Engineer: Which surface does this minibinder cover on its target, a nucleoside-diphosphate-sugar epimerase from Klebsiella pneumoniae?

The target sequence is: MDVRVVRLPQVHDTVRQGLLTCYIERAVANGAVALRGEGSNRWSAAHVDDVARLYVSALLQGAAGERYHAVAEEGIALRDIAAVIAHGLNLPLTHLDDSQVDAWFGWFAPFTALDLRASSAWTRERLQWQPVGPGLLEDLQNMDYHKVTLSQ

The starting binder, 92 residues long, is: MRKEAFKILFKALIKLRLFVLENDPDYKESSEIYLDEAAWVVNKVRKMYGISDEEAEEITEELAEEMREELSKSPDGFSVDFEFAIKVLTKN

Backbone model:
């Protein structure tokens, strides 16, 4: 199979989130935004428009077998993400014991401790790709959380 | 042109879904989320190129015919993968 791979980070805009949609849903369901431990693990991120431009560049300029990382921000601490979401939802921030994590997060639990940092240095040079969109925390600050809590 | 670029990306997305189904028979929610992210990005490319819902449906029908044999071999069958393709193209 001749495949070009674009590895996705946490993809975002002000309306929609990737994996963090699940995180937000768990916070709404439980009435608090929760961290496992200190939340020092880091996630990479990219705005959806920047990722779309990378898809096009990979199609037009890439080669079979190459792997591109759609990363604008290499690592944002989960505690910083959680704080912005907690403010937006107007919910308290809480810390869970290991015994509480599975019940709180379900299938999402492993992600709460994973370090999902990634670098896009090679991708930017190889495809001459430059992300220009807003950062993750900026988009999270500008979301309409009322619509998120009402929407299915 | 622009329709051809989108069609290639959409075909790649369909192949990725088939690959996940064949190699992860228990199909986890995390795989679904990543496929949803990829679908979101491909739909963004559609909108960047100005491809209408009507044009996207035509491309979907072309792909369904071109990939008929591949789609018929999937355990979830033609209908599952066809619905996924339509869902990708109609997401905002």
């Amino acid at each position: 199979m001749d495949v070009r791979v674009v590895r996705l980070p946490q993809v975002h805009d002000t309306v929609r989130q990737g994996l963090l949609t699940c995180y937000i849903e768990r916070a709404v369901a439980n009435g608090a935004v929760a961290l496992r431990g200190e939340g020092s693990n880091r996630w990479s991120a990219a705005h959806v428009d920047d990722v779309a431009r990378l898809y096009v560049s990979a199609l037009l300029q890439g080669a079979a077998g190459e792997r591109y990382h759609a990363v604008a921000e290499e690592g944002i601490a989960l505690r910083d993400i959680a704080a912005v979401i907690a403010h937006g939802l107007n919910l308290p921030l809480t810390h869970l014991d290991d015994s509480q994590v599975d019940a709180w997060f379900g299938w999402f639990a492993p992600f709460t401790a994973l370090d999902l940092r990634a670098s896009s240095a090679w991708t930017r040079e190889r495809l001459q790709w430059q992300p220009v969109g807003p950062g993750l925390l900026e988009d999270l600050q500008n979301m309409d959380y009322h619509k998120v809590t009402l929407s299915q | 042109m622009r329709k051809e670029a989108f069609k290639i990306l959409f075909k790649a997305l369909i192949k990725l879904r088939l690959f996940v189904l064949e190699n992860d028979p228990d199909y986890k929610e995390s795989s679904e989320i990543y496929l949803d992210e990829a679908a979101w990005v491909v739909n963004k490319v559609r909108k960047m190129y100005g491809i209408s819902d009507e044009e996207a449906e035509e491309i979907t029908e072309e792909l369904a015919e071109e990939m008929r044999e591949e789609l018929s071999k999937s355990p979830d069958g033609f209908s599952v993968d066809f619905e996924f393709a339509i869902k990708v193209l109609t997401k905002n």

Analyst: It covers a largely nonpolar helical face running from target Val48 to Leu59, a neighbouring stretch from Val11 to Leu19, and an aromatic patch at Trp107 and Phe111. The binder lays its second helix across these, with help from its first. All structures and outcomes here are computed, and none has been confirmed by experiment. Each design is compared with the parent, meaning the best design so far.

Engineer: What happens with binder Glu37 to Tyr, Ala38 to Tyr and Lys44 to Tyr?

Analyst: That design is a far poorer predicted binder. In the parent's second helix, Glu37 lies against target Val11 and Gly18, while Lys44 touches Val48 and forms a salt bridge with Asp49. The variant cannot be placed reliably. The rings may crowd the interface, but no single substitution can be blamed.

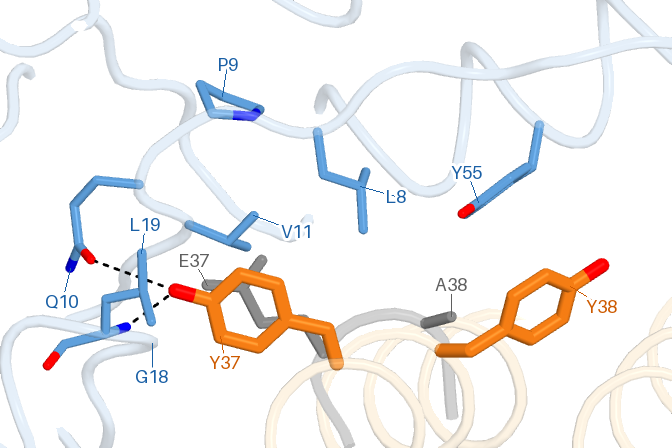
Binder Glu37 to Tyr and Ala38 to Tyr near target Val11, Gly18 and Tyr55, with old side chains gray, new ones orange and target residues blue. These views use one predicted model apiece and draw its polar contacts as dashes; some don't hold up in repeat predictions, and the text doesn't count them.

Engineer: And Glu37 to Thr, Val41 to Tyr and Lys91 to Asp?

Analyst: The modelled interaction gets much weaker, leaving no dependable binding position. Binder Val41 normally sits against target Val51, Ala52 and Tyr55, where tyrosine may not fit. Replacing Lys91, in a binder loop, removes a positive charge near target Arg16, but any benefit is hidden.

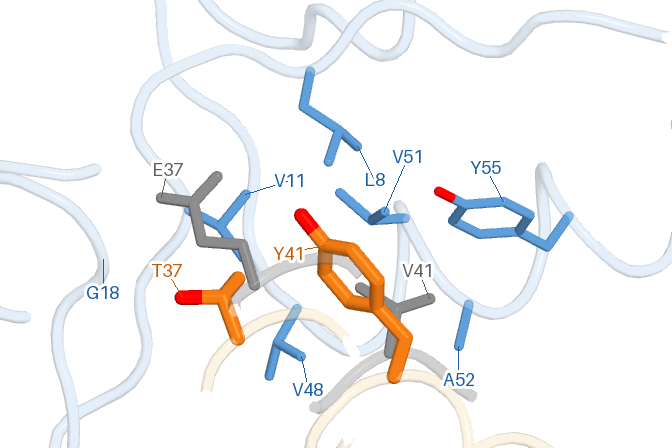
Binder Val41 to Tyr and Glu37 to Thr, with target Val11, Val51 and Tyr55.

Engineer: What about Ala38 to Met alone?

Analyst: It comes out about level in the prediction, so the parent stays. Both side chains only graze target Leu8 and Tyr55. Elsewhere, binder Asp36 gains a backbone hydrogen bond to target Arg16, and binder Val42 loses contact with Tyr55.

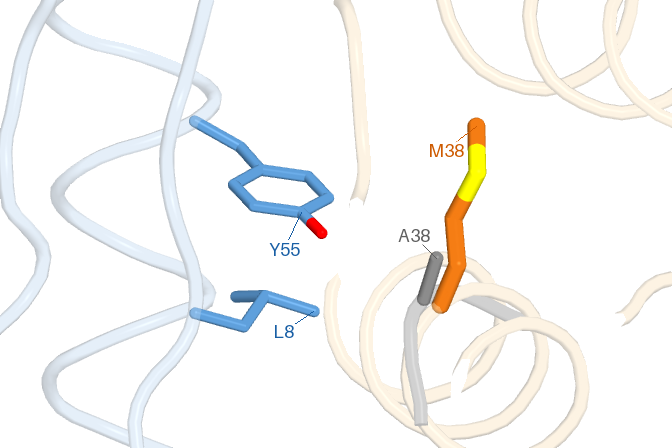
Binder Ala38 to Met beside target Leu8 and Tyr55.

Engineer: How does Val41 to Phe fare?

Analyst: It is far less likely to bind, by the model. Valine's fit against target Val51, Ala52 and Tyr55 gives way to an uncertain placement of the whole binder. As this is a lone substitution, it suggests that an aromatic ring is too large here.

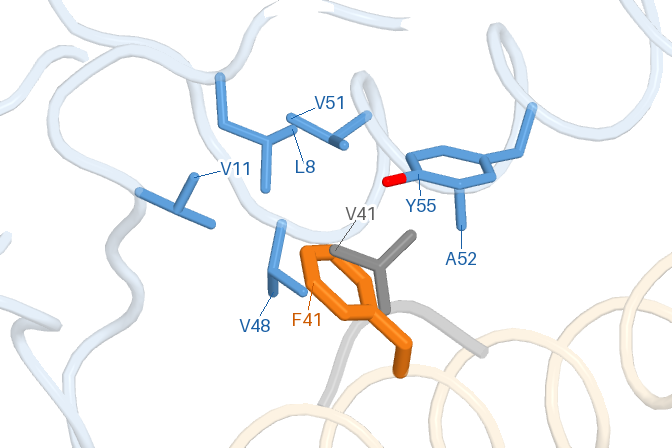
Binder Val41 to Phe facing target Val51, Ala52 and Tyr55.

Engineer: What do Ile33 to Leu, Arg46 to Lys and Glu70 to Leu do?

Analyst: They come out behind in the prediction. Binder residue 33, on the second helix, keeps target Leu19 and Trp107 but trades Cys22 for Phe108. The other two positions make no lasting contact. Contacts elsewhere are both gained and lost, so the cause is unclear.

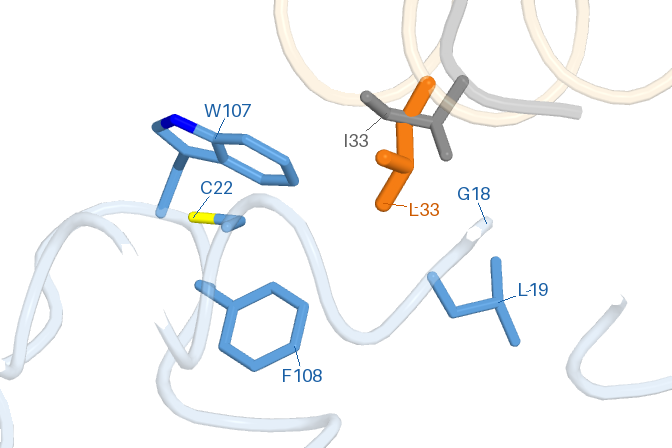
Binder Ile33 to Leu among target Leu19, Cys22, Trp107 and Phe108.

Engineer: And Val41 to Ala?

Analyst: This is a far better predicted binder and becomes the parent. Alanine keeps target Val51 and Tyr55 while giving up Ala52. Binder Tyr34 now reaches target Leu8, and binder Glu37 hydrogen bonds to the backbone of Val11. The smaller side chain probably lets the helix settle closer, so trimming one residue can help its neighbours.

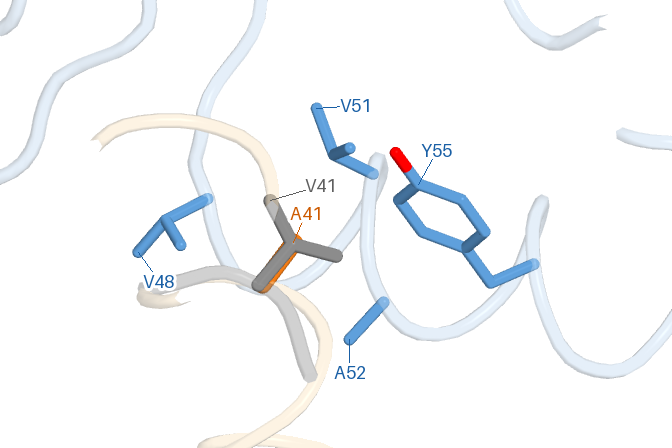
Binder Val41 to Ala facing target Val51, Ala52 and Tyr55.

Engineer: From that parent, what about Ile8 to Val, Tyr34 to Gly and Tyr49 to Phe?

Analyst: The modelled interaction is about unchanged, and none is kept. Binder Val8 and Phe49 retain target Leu59 and Val56, respectively. Tyr34 rests against target Leu8, Leu19 and Phe111, whereas glycine only brushes Leu8. The binder shifts, bringing its Ile33 onto target Gly18 and its Met48 onto Ala52, which may compensate.

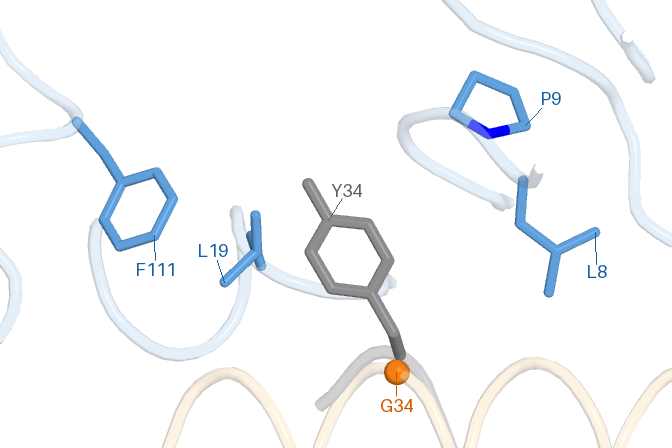
Binder Tyr34 to Gly near target Leu8, Leu19 and Phe111.

Engineer: What comes of Glu29 to Asp?

Analyst: The prediction hardly moves, and Glu29 stays. Either acidic side chain lies against target Trp107, so the extra length of glutamate seems unimportant at this end of the second helix.

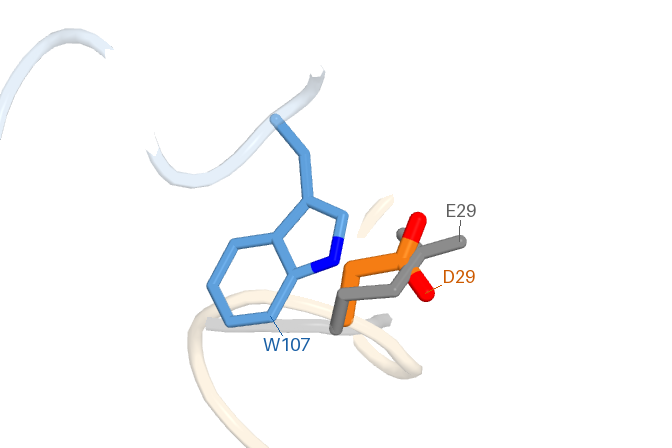
Binder Glu29 to Asp beside target Trp107.

Engineer: How about Trp40 to Arg, Ala41 to Ile and Val45 to Ile?

Analyst: That design falls far behind in the prediction and has no trustworthy placement. The parent's Trp40 spans target Val11, His12, Asp13, Arg16 and Val48, and its Val45 meets Ala52 and Val56. Losing the broad ring could hurt, as could pushing isoleucine toward target Val51 and Tyr55 from position 41, but these effects are not separated.

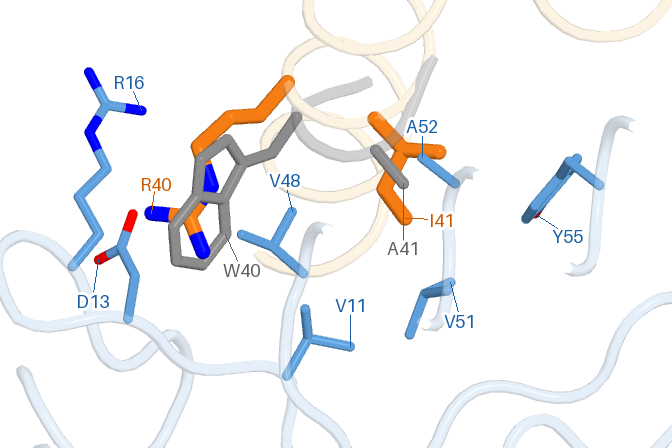
Binder Trp40 to Arg and Ala41 to Ile, with target Val11, Arg16, Val48 and Tyr55.

Engineer: And Ile33 to Phe, Tyr34 to Val and Lys91 to Arg?

Analyst: By the model, binding becomes much less likely, and the new contacts cannot be trusted. In the parent, Ile33 and Tyr34 together cover target Leu8, Leu19, Cys22, Trp107 and Phe111. Reshaping both may spoil that fit, while arginine leaves position 91 positive.

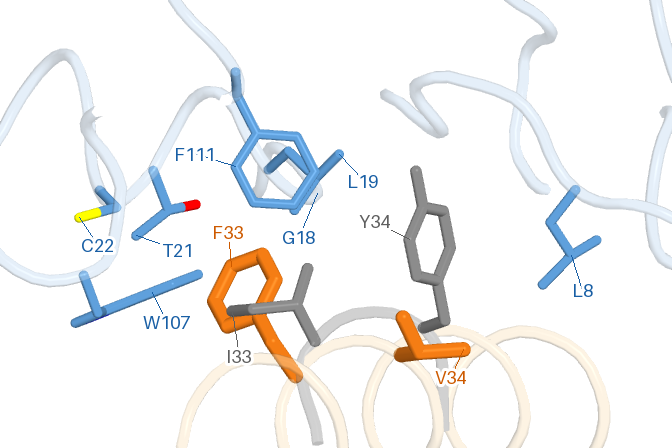
Binder Ile33 to Phe and Tyr34 to Val near target Leu19, Trp107 and Phe111.

Engineer: What do Glu29 to Ile, Ala41 to Val and Glu70 to Lys give?

Analyst: A much poorer predicted binder. Residue 29 still touches target Trp107, and residue 70, on the third helix, stays off the target. Val41 regains target Ala52, so an added contact need not help. Valine is the likeliest cause, given the earlier single substitution there, though the others may contribute.

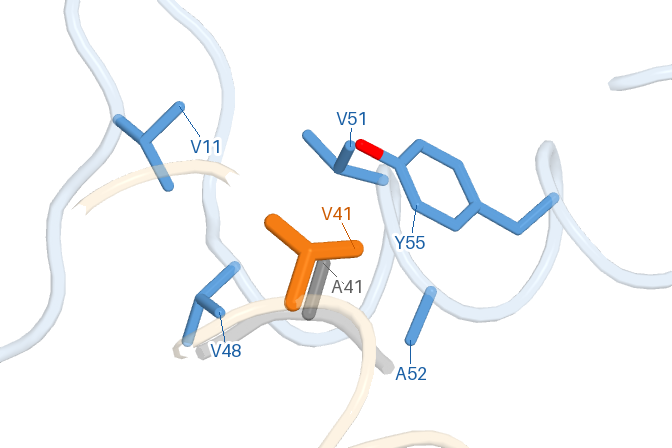
Binder Ala41 to Val facing target Val51, Ala52 and Tyr55.

Engineer: What about Asp36 to Glu?

Analyst: It is about as likely to bind, by the model, and is not adopted. Both acids only skim target Arg16 from the second helix, and the longer one forms no salt bridge.

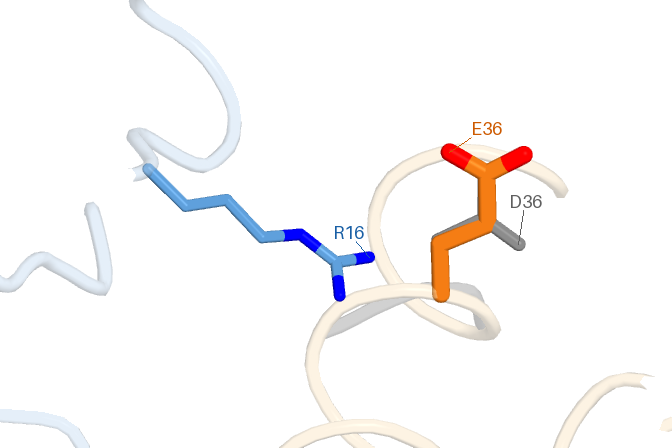
Binder Asp36 to Glu beside target Arg16.

Engineer: How do Tyr34 to Leu, Val45 to Met and Tyr49 to Leu fare?

Analyst: The modelled interaction weakens sharply. Binder Leu34 keeps target Leu19 but loses Leu8 and Phe111, while Leu49 keeps Val56. Met45 leaves target Ala52 and stretches across Tyr55, Val56 and Leu59, and binder Ile8 loses Leu59. Methionine may be displacing the first helix, although its effect is not isolated.

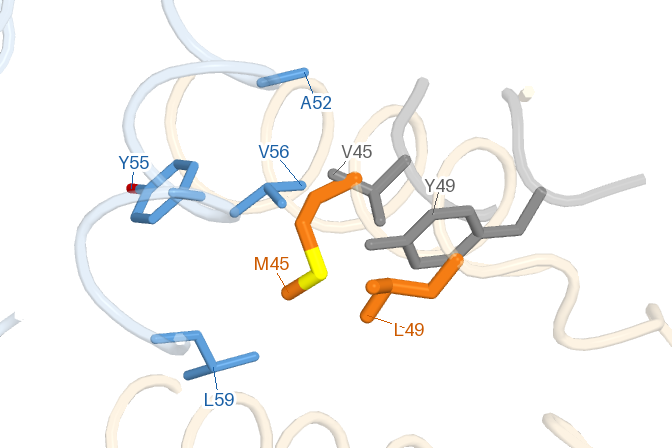
Binder Val45 to Met and Tyr49 to Leu along target Ala52, Tyr55, Val56 and Leu59.

Engineer: And Leu9 to Ile, Ile33 to Ala and Glu37 to Met?

Analyst: This design comes out ahead in the prediction, and all three pass into the parent. Met37 gives up glutamate's hydrogen bonds to the target backbone but lies against Leu8, Val11, Gly18 and Leu19, a nonpolar patch that plausibly suits it. Binder Ile9, on the first helix, adds target Val56 to Tyr55 and Leu59, while Ala33 largely withdraws from Leu19, Cys22 and Trp107. The credit belongs to the set.

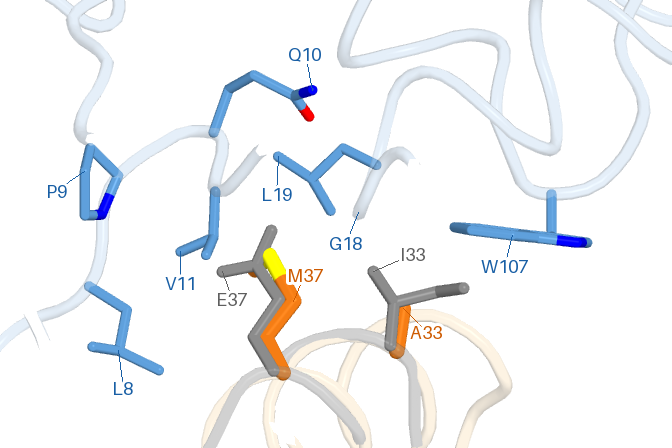
Binder Glu37 to Met and Ile33 to Ala, with target Leu8, Val11, Leu19 and Trp107.

Engineer: What follows from Asp36 to Trp, Met37 to Gln and Trp40 to His?

Analyst: The result is a far poorer predicted binder. Trp36 gains target Arg16 and Gly18, and Gln37 hydrogen bonds to the backbone of Pro9, Val11 and Leu19. However, His40 keeps only target Val48 out of tryptophan's wide footprint. That loss, perhaps with the cost of burying a polar amide, may outweigh the gains.

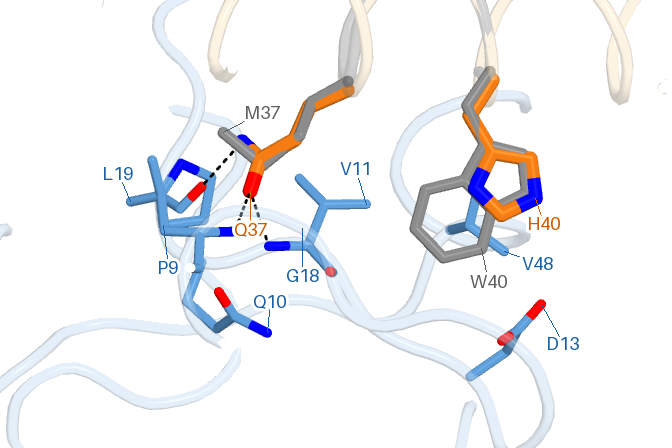
Binder Met37 to Gln and Trp40 to His near target Pro9, Val11, Leu19 and Val48.

Engineer: How about Lys44 to Arg?

Analyst: The prediction is roughly a tie, so lysine stays. In this parent Lys44 only contacts target Val48, and arginine adds salt bridges to Asp13 and Asp49. Such pairs often gain little, because charged groups must shed water to form them.

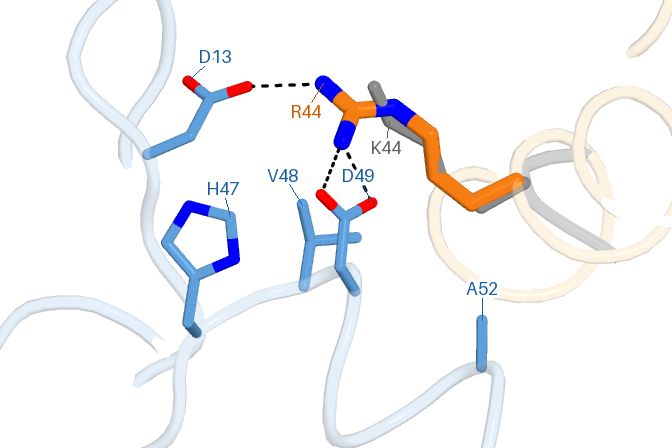
Binder Lys44 to Arg near target Asp13, Val48 and Asp49.

Engineer: And Lys44 to Arg together with Phe82 to Glu and Thr90 to Val?

Analyst: The modelled interaction holds about steady, and the parent is unchanged. Arginine makes the same salt bridges, while binder Met37 loses target Leu8. Positions 82 and 90, on the fourth helix, have no persistent target contact before or after.

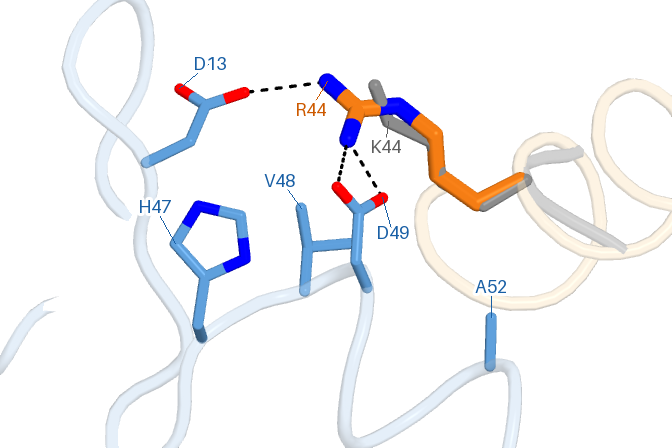
Binder Lys44 to Arg with target Asp13, His47, Val48 and Asp49.

Engineer: What does Lys44 to Tyr do?

Analyst: It makes binding far less likely, by the model, with no reliable placement. Lysine and arginine both offer a flexible stem to target Val48 and a positive tip near Asp13 and Asp49. A rigid, neutral ring presumably suits neither the space nor the charge.

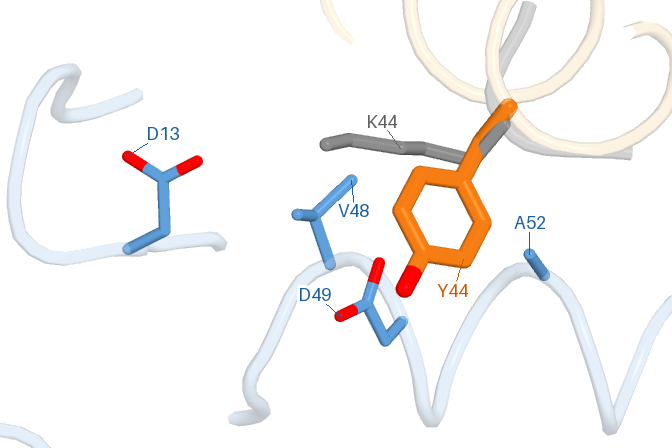
Binder Lys44 to Tyr, overlaid on the parent's pose, near target Asp13, Val48 and Asp49.

Engineer: Which design is best overall?

Analyst: The one carrying Leu9 to Ile, Ile33 to Ala, Glu37 to Met and Val41 to Ala. It is a far better predicted binder than the start, with a confidently modelled interface.

Its sequence is: MRKEAFKIIFKALIKLRLFVLENDPDYKESSEAYLDMAAWAVNKVRKMYGISDEEAEEITEELAEEMREELSKSPDGFSVDFEFAIKVLTKN

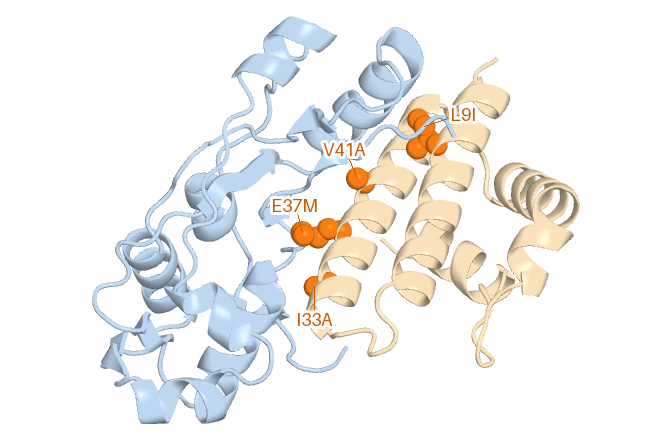
The whole final complex, with the target pale blue, the binder pale orange and side chains that differ from the start as orange spheres.

Engineer: So what does this target want from a binder?

Analyst: The predictions favor a closely seated, mostly nonpolar helix face. The clearest preference is for a small side chain, alanine, at binder position 41, against target Val51 and Tyr55. Position 44 suits a flexible, positive lysine or arginine.

Evidence from combined substitutions is less direct. It favors a broad tryptophan at 40, between target Val11 and Val48, methionine at 37 by target Leu8 and Leu19, and a compact valine at 45. Binder Ile8, Ile9, Met48 and Tyr49 cover the target helix from Ala52 to Leu59, while binder Glu29, Ser30 and Tyr34 meet the aromatic patch.

The predictions argue against larger side chains at 41 and tyrosine at 44, and probably against replacing Trp40. Extra salt bridges or hydrogen bonds do not necessarily strengthen the modelled interaction, and a close fit appears to matter more.